# Shaping a minibinder against Pseudomonas YjhB

The target is the ADP-ribose pyrophosphatase YjhB, a NUDIX family protein from Pseudomonas.

Target sequence: MRVRKSARLLVVSPARRILLFRFAHASGALNGSSYWATPGGAVEEGETFASAALRELLEETGIRAPSLGEPVGFRRFEMRMSDGEVVEALEHYFYVRAATEEVCNSLWTTEERAVIAEHRWWTLDDLPLSEETIWPERLTEMVARALAA

Starting design: DDDFYAQLLEAFPQSPDAFVAFLKSQDPDVTFDGVAARMAALISRARRAGDPELLRIFKRNYREFRRQQ

The starting design is a helical minibinder of 69 residues that finds no settled position on the target. All structures and changes in binding described here are computed, and none is measured.

Each round mutates the best design so far, called the reference. Mutations are always in the binder, and residues numbered above 69 always belong to the target.

## The face of helix 3

Round 1. Is the A37Y, A40F variant predicted to bind more strongly?

Result: No, it appears to bind more weakly. Two helix 3 alanines become large aromatics, but neither design docks convincingly, so contacts cannot explain the drop. The starting design remains the reference.

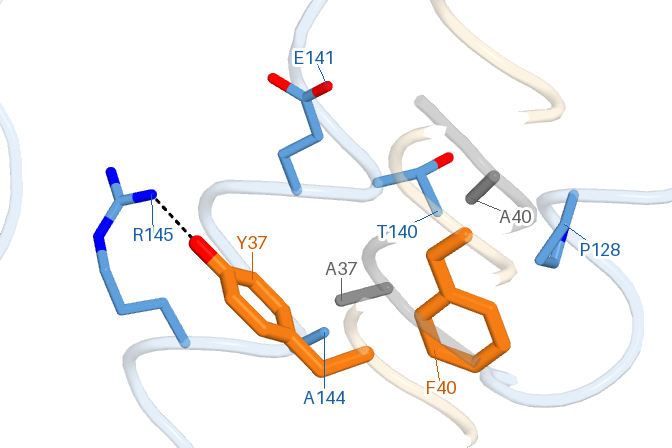
A37Y and A40F near target Pro128, Thr140, Glu141 and Ala144, with old side chains gray, new ones orange and target residues blue. These views use one predicted model apiece and draw its polar contacts as dashes; the text counts only contacts that most of the models share.

Round 2. What do R45D and R48E do to predicted affinity?

Result: They raise it greatly. The binder now docks, and both new acids on helix 3 form salt bridges with Arg138 in a target loop, although Glu48 also lies near the like-charged Glu137. The original arginines may have been repelled by Arg138. This variant becomes the reference.

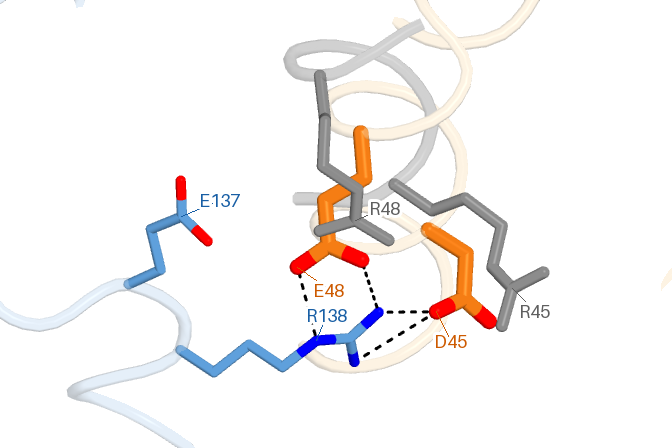
R45D and R48E with target Glu137 and Arg138.

Round 3. Do I43V and R47Q enhance modelled binding?

Result: No, they reduce it sharply. In the reference, Ile43 rests against target Pro128 and Arg47 hydrogen-bonds to that proline's backbone. The variant has no reliable placement, perhaps because the shorter side chains cannot reach. Both mutations are dropped.

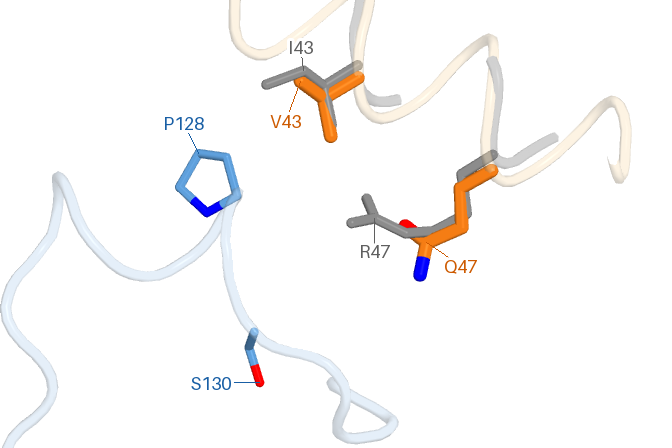
I43V and R47Q with target Pro128 and Ser130.

## Helices 3 and 4 along the target surface

Round 4. Do E48Y and R66N make this a weaker binder in the model?

Result: Yes, much weaker, with no dependable docking. Tyrosine lacks the charge that pairs Glu48 with Arg138. On helix 4, asparagine replaces an arginine that touches Asp125, hydrogen-bonds to its backbone and forms a salt bridge with Asp126. Either change could be responsible, and the reference stands.

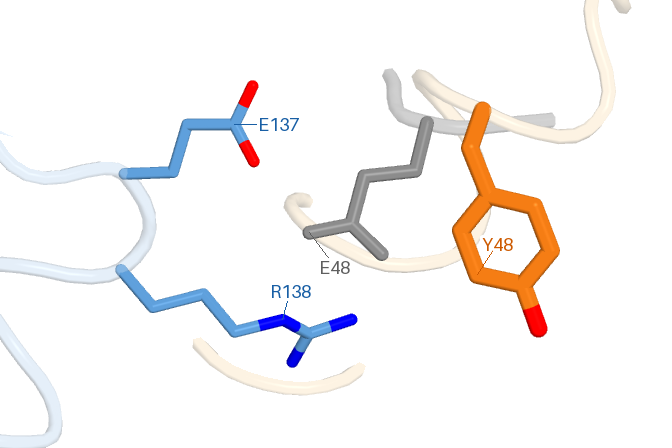
E48Y, laid onto the earlier design's pose, with target Glu137 and Arg138.

Round 5. What binding outcome is expected from S44R and D45E?

Result: Binding is likely much impaired relative to the reference. Ser44 lies against Arg138 and hydrogen-bonds to Glu141. Arg44 makes a salt bridge with Glu141 and touches Glu137, but puts positive charge beside Arg138, and the acids at 45 and 48 both lose their bridges to it. New contacts elsewhere, including an Arg47 bridge to Glu131, apparently cannot compensate. Neither mutation is kept.

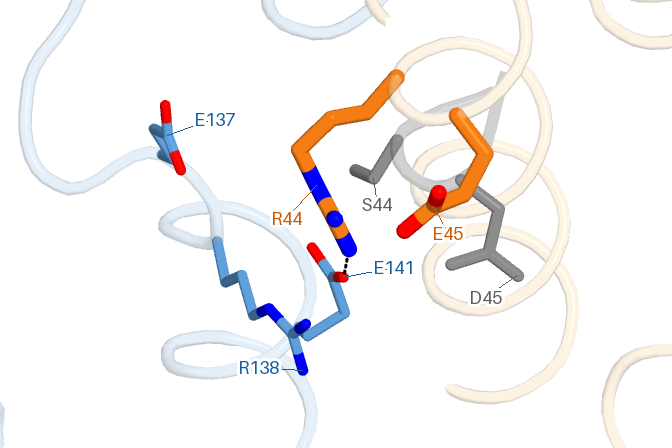
S44R and D45E with target Glu137, Arg138 and Glu141.

Round 6. Would the Y62E, R63H variant be predicted to bind less well than the reference?

Result: Yes, far less well. Tyr62 covers Pro128 and Leu129 and hydrogen-bonds to the Asp125 backbone, while Arg63 leans on Leu129. The variant no longer settles, plausibly because glutamate suits this nonpolar patch poorly, though histidine may contribute. The reference is unchanged.

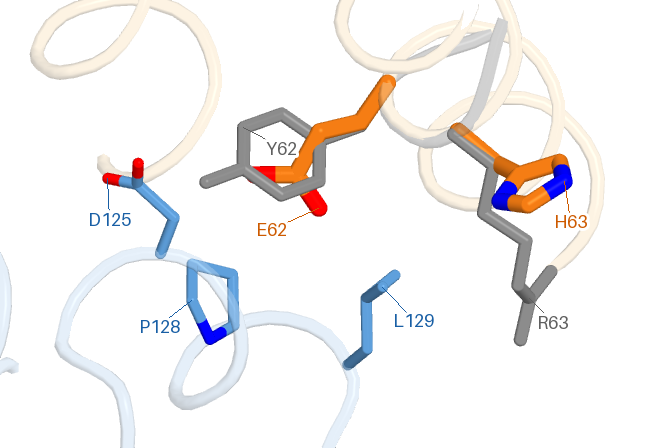
Y62E and R63H, laid onto the earlier design's pose, with target Asp125, Pro128 and Leu129.

Round 7. Is the A41F, R47H, Y62F variant predicted to bind more strongly?

Result: No, it appears to bind far more weakly, and its position is uncertain. Phe41 adds bulk where alanine meets Glu141, His47 may fall short of the Pro128 backbone, and Phe62 lacks the hydroxyl for bonding to Asp125. These effects cannot be separated, and all three mutations are discarded.

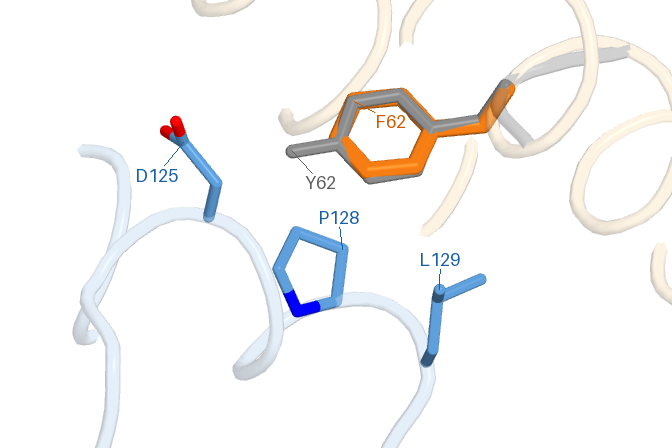
Y62F, laid onto the earlier design's pose, with target Asp125, Pro128 and Leu129.

Round 8. What do D33N and A41G do to predicted affinity?

Result: They leave it about unchanged. Position 33 only grazes Arg16 on a target strand, whether as aspartate or asparagine. Gly41 trades alanine's contact with Glu141 for a backbone hydrogen bond to Arg138, suggesting that either small residue fits. The reference is retained.

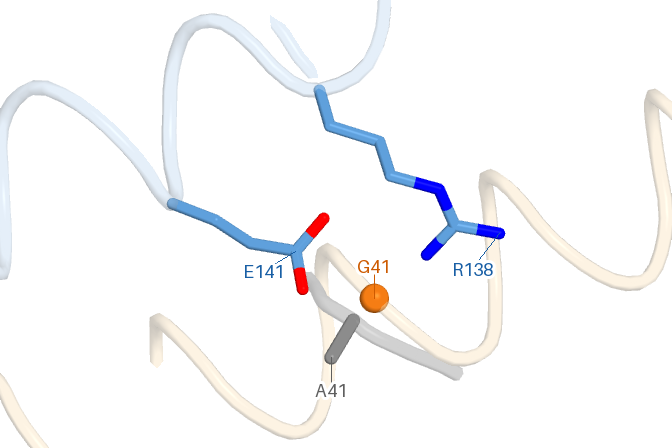
A41G with target Arg138 and Glu141.

Round 9. Do F4L and R66L enhance modelled binding?

Result: Yes, they enhance it. Position 4, on helix 1, stays clear of the target. Leu66 keeps contact with Asp125 but gives up arginine's hydrogen bond and its bridge to Asp126. Binder Phe32 and Tyr62 now press against Asp125, and binder Asp33 bridges to target Arg16, although it also nears Asp125 and Ser44 loses its bond to Glu141. Closer packing around Asp125 may outweigh the lost polar bonds. The variant becomes the reference.

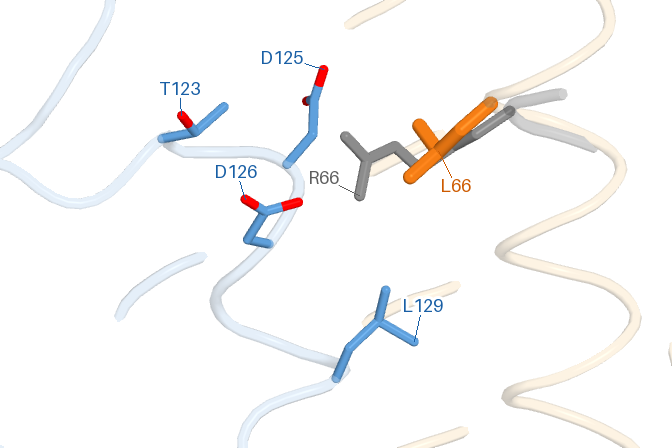
R66L with target Thr123, Asp125, Asp126 and Leu129.

## Charge and size along helix 3

Round 10. Do D33A and E48K make this a weaker binder in the model?

Result: Yes, much weaker. Ala33 loses the bridge to target Arg16, and Lys48 pairs with Glu137 instead of Arg138. Binder Phe32 and Ala41 also lose their contacts. Removing both acids' repulsions seems not to repay losing their arginine partners, and the reference stays.

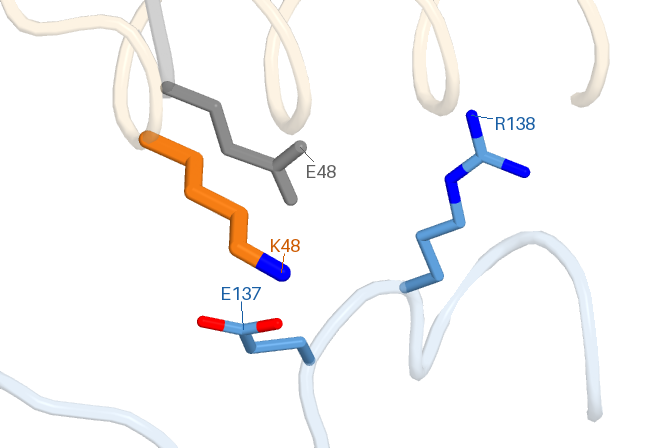
E48K with target Glu137 and Arg138.

Round 11. What binding outcome is expected from Q26L, D33R and S44V?

Result: Binding is likely impaired relative to the reference. Position 26, on helix 2, has no lasting target contact as either residue. Arg33 gains a bridge to Asp125 but now faces the like charge of target Arg16, and binder Phe32 leaves Asp125. Val44 touches Glu137 as well as Arg138, possibly crowding the loop. None is carried forward.

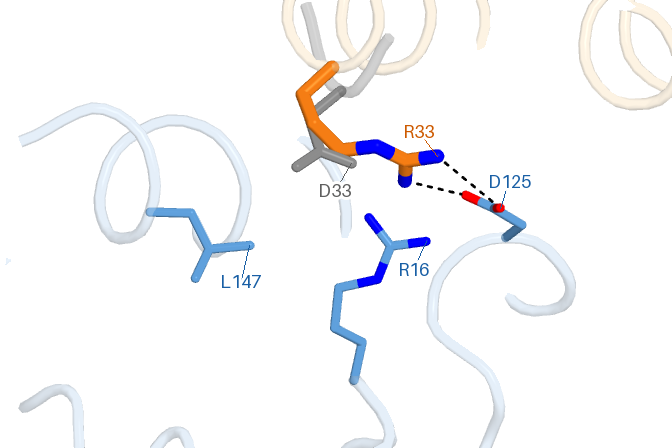
D33R with target Arg16, Asp125 and Leu147.

Round 12. Would the F32K, A41F variant be predicted to bind less well than the reference?

Result: Yes, far less well, even though Lys32 turns a packing contact with Asp125 into a salt bridge. Phe41 meets Arg138 instead of Glu141, and Ser44 loses touch with Arg138. Together with round 7, this suggests little room for a ring at 41. The reference holds.

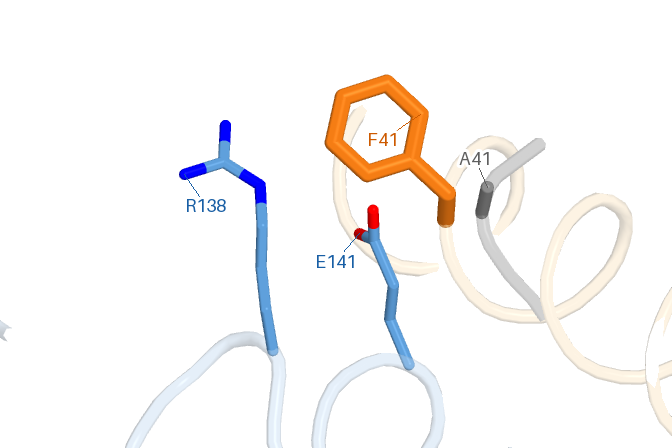
A41F with target Arg138 and Glu141.

Round 13. Is the D45F, Y62D variant predicted to bind more strongly?

Result: No, it appears to bind far more weakly and fails to dock reliably. Phe45 cannot form a salt bridge with Arg138, and Asp62 replaces the ring covering Asp125, Pro128 and Leu129 with a short acid. Either could unseat the binder, and both are dropped.

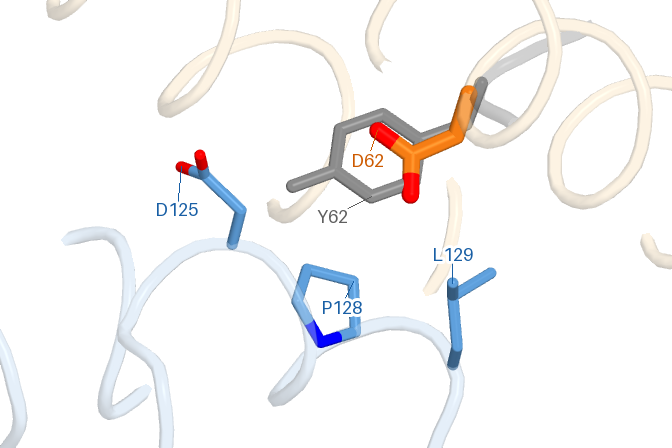
Y62D, laid onto the earlier design's pose, with target Asp125, Pro128 and Leu129.

Round 14. What do A40M and E48R do to predicted affinity?

Result: They lower it greatly, leaving no clear binding position. Ala40 nestles against Pro128 and Thr140, where methionine may be too large, and Arg48 replaces a partner of Arg138 with a like charge. The reference is kept.

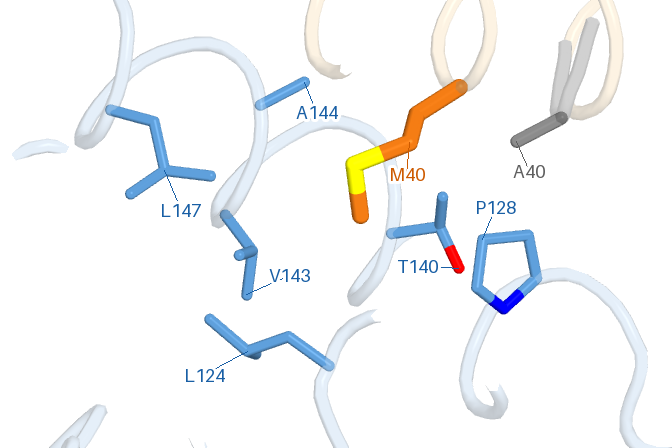
A40M with target residues including Pro128, Thr140 and Ala144.

## Helix 3 and the surrounding scaffold

Round 15. Do D27L, V35I and A37V enhance modelled binding?

Result: Yes, they enhance it. Position 27, in a loop, and position 35, on helix 3, make no lasting target contact before or after. Ala37 only brushes Glu141 and Ala144, whereas Val37 sits firmly against both. Valine may fill a small gap, though the other mutations could help through the fold. This variant becomes the reference.

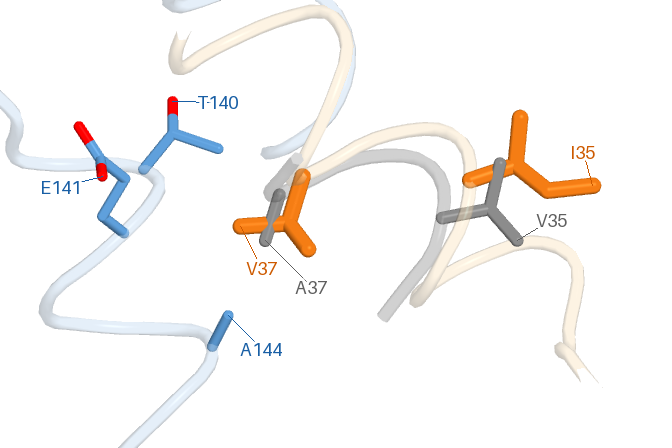
A37V and V35I with target Thr140, Glu141 and Ala144.

Round 16. Do L23A, P52K and F65H make this a weaker binder in the model?

Result: Yes, weaker. None of these positions, on helices 2 and 4, touches the target consistently, so direct contacts offer no explanation. Binder Asp33 loses its bridge to target Arg16 and moves away from Asp125, perhaps reflecting a shifted fold. The reference stands.

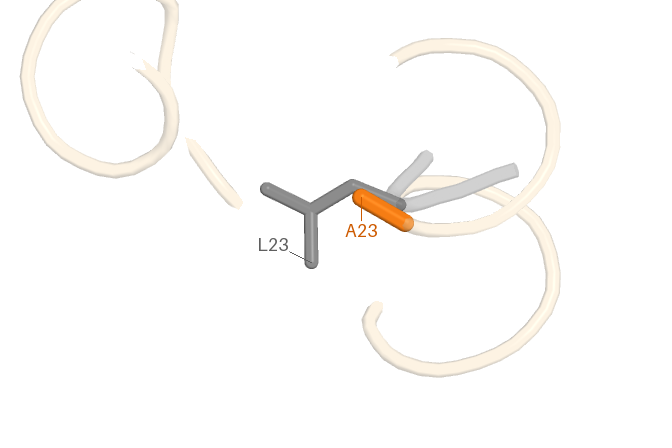
L23A, with no target residue close enough to be drawn.

Round 17. What binding outcome is expected from D33R and F65H?

Result: Binding is likely impaired relative to the reference. Arg33 replaces the bridge to target Arg16 with a probable repulsion, while His65 stays off the target. Ala41 gains a backbone hydrogen bond to Arg138 and Glu48 gains contact with Glu137, apparently too little to compensate. Neither mutation is adopted.

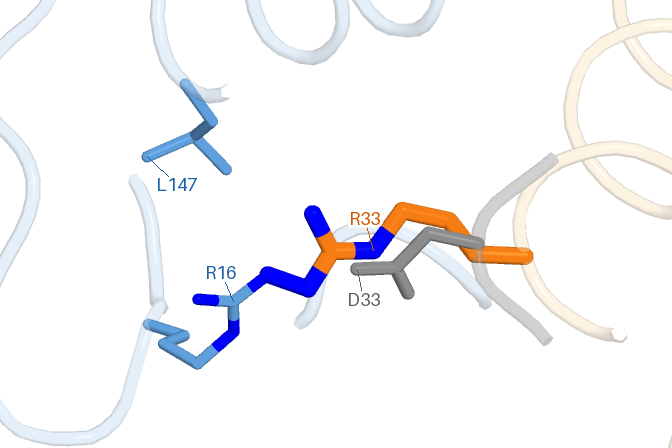
D33R with target Arg16 and Leu147.

Round 18. Would the S44I, F65Y variant be predicted to bind less well than the reference?

Result: Yes, far less well. Ile44 extends serine's contact with Arg138 to Glu137, as the arginine and valine variants do, so extra bulk may disturb this loop. Tyr65 makes no steady target contact, and binder Asp33 again parts from target Arg16. The reference is unchanged.

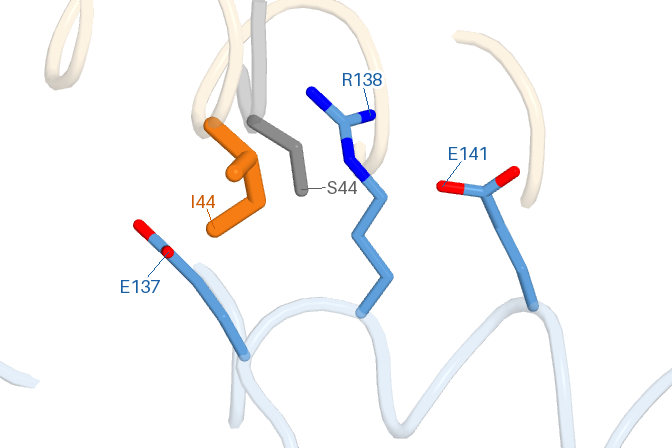
S44I with target Glu137, Arg138 and Glu141.

Round 19. Is the D33G, I43F variant predicted to bind more strongly?

Result: No, it appears to bind far more weakly, without a settled position. Glycine removes the bridge to target Arg16 and may loosen helix 3, while phenylalanine may be too bulky where Ile43 meets Pro128. Both mutations are discarded.

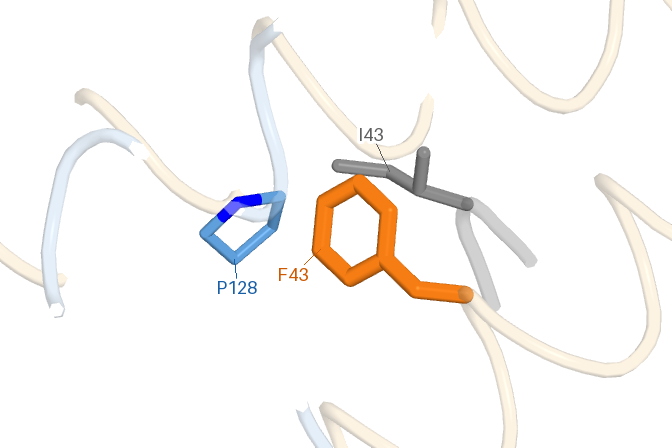
I43F with target Pro128.

## The whole interface

The best design comes from round 15 and carries F4L, D27L, V35I, A37V, R45D, R48E and R66L. It docks with confidence and is predicted to bind far better than the starting design.

Final design: DDDLYAQLLEAFPQSPDAFVAFLKSQLPDVTFDGIAVRMAALISDAREAGDPELLRIFKRNYREFLRQQ

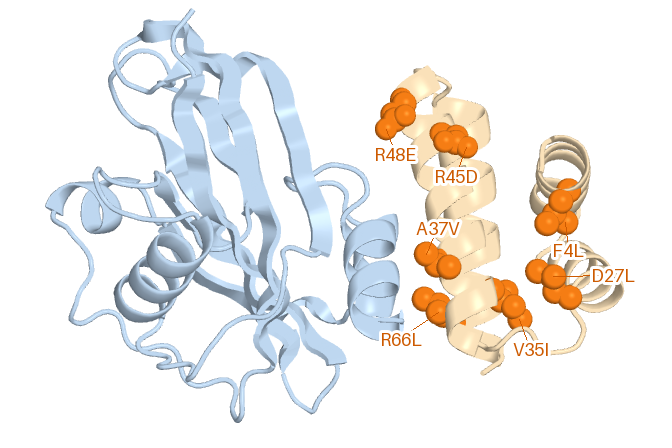
The final complex, with the target pale blue, the binder pale orange and side chains that differ from the start as orange spheres.

## What this target wants

The predictions favor acids at binder positions 45 and 48, facing target Arg138, and aspartate at 33, facing target Arg16. Between them, helix 3 favors compact side chains: valine at 37, alanine at 40, alanine or glycine at 41 and serine at 44. Ile43 and Arg47 hold target Pro128 by packing and a backbone hydrogen bond.

On helix 4, the predictions favor Tyr62 across target Asp125, Pro128 and Leu129, with Arg63 against Leu129 and Leu66 against Asp125. Binder Lys59, never mutated, touches Leu129, hydrogen-bonds to the Ser130 backbone and forms a salt bridge with Glu131.

Because mutations always come in groups, single-position preferences remain inferences. The predictions argue against positive charge at binder positions 33 and 48, bulk at 40, 41 and 44, and replacing Tyr62 or Phe65, even though Phe65 makes no steady contact with the target.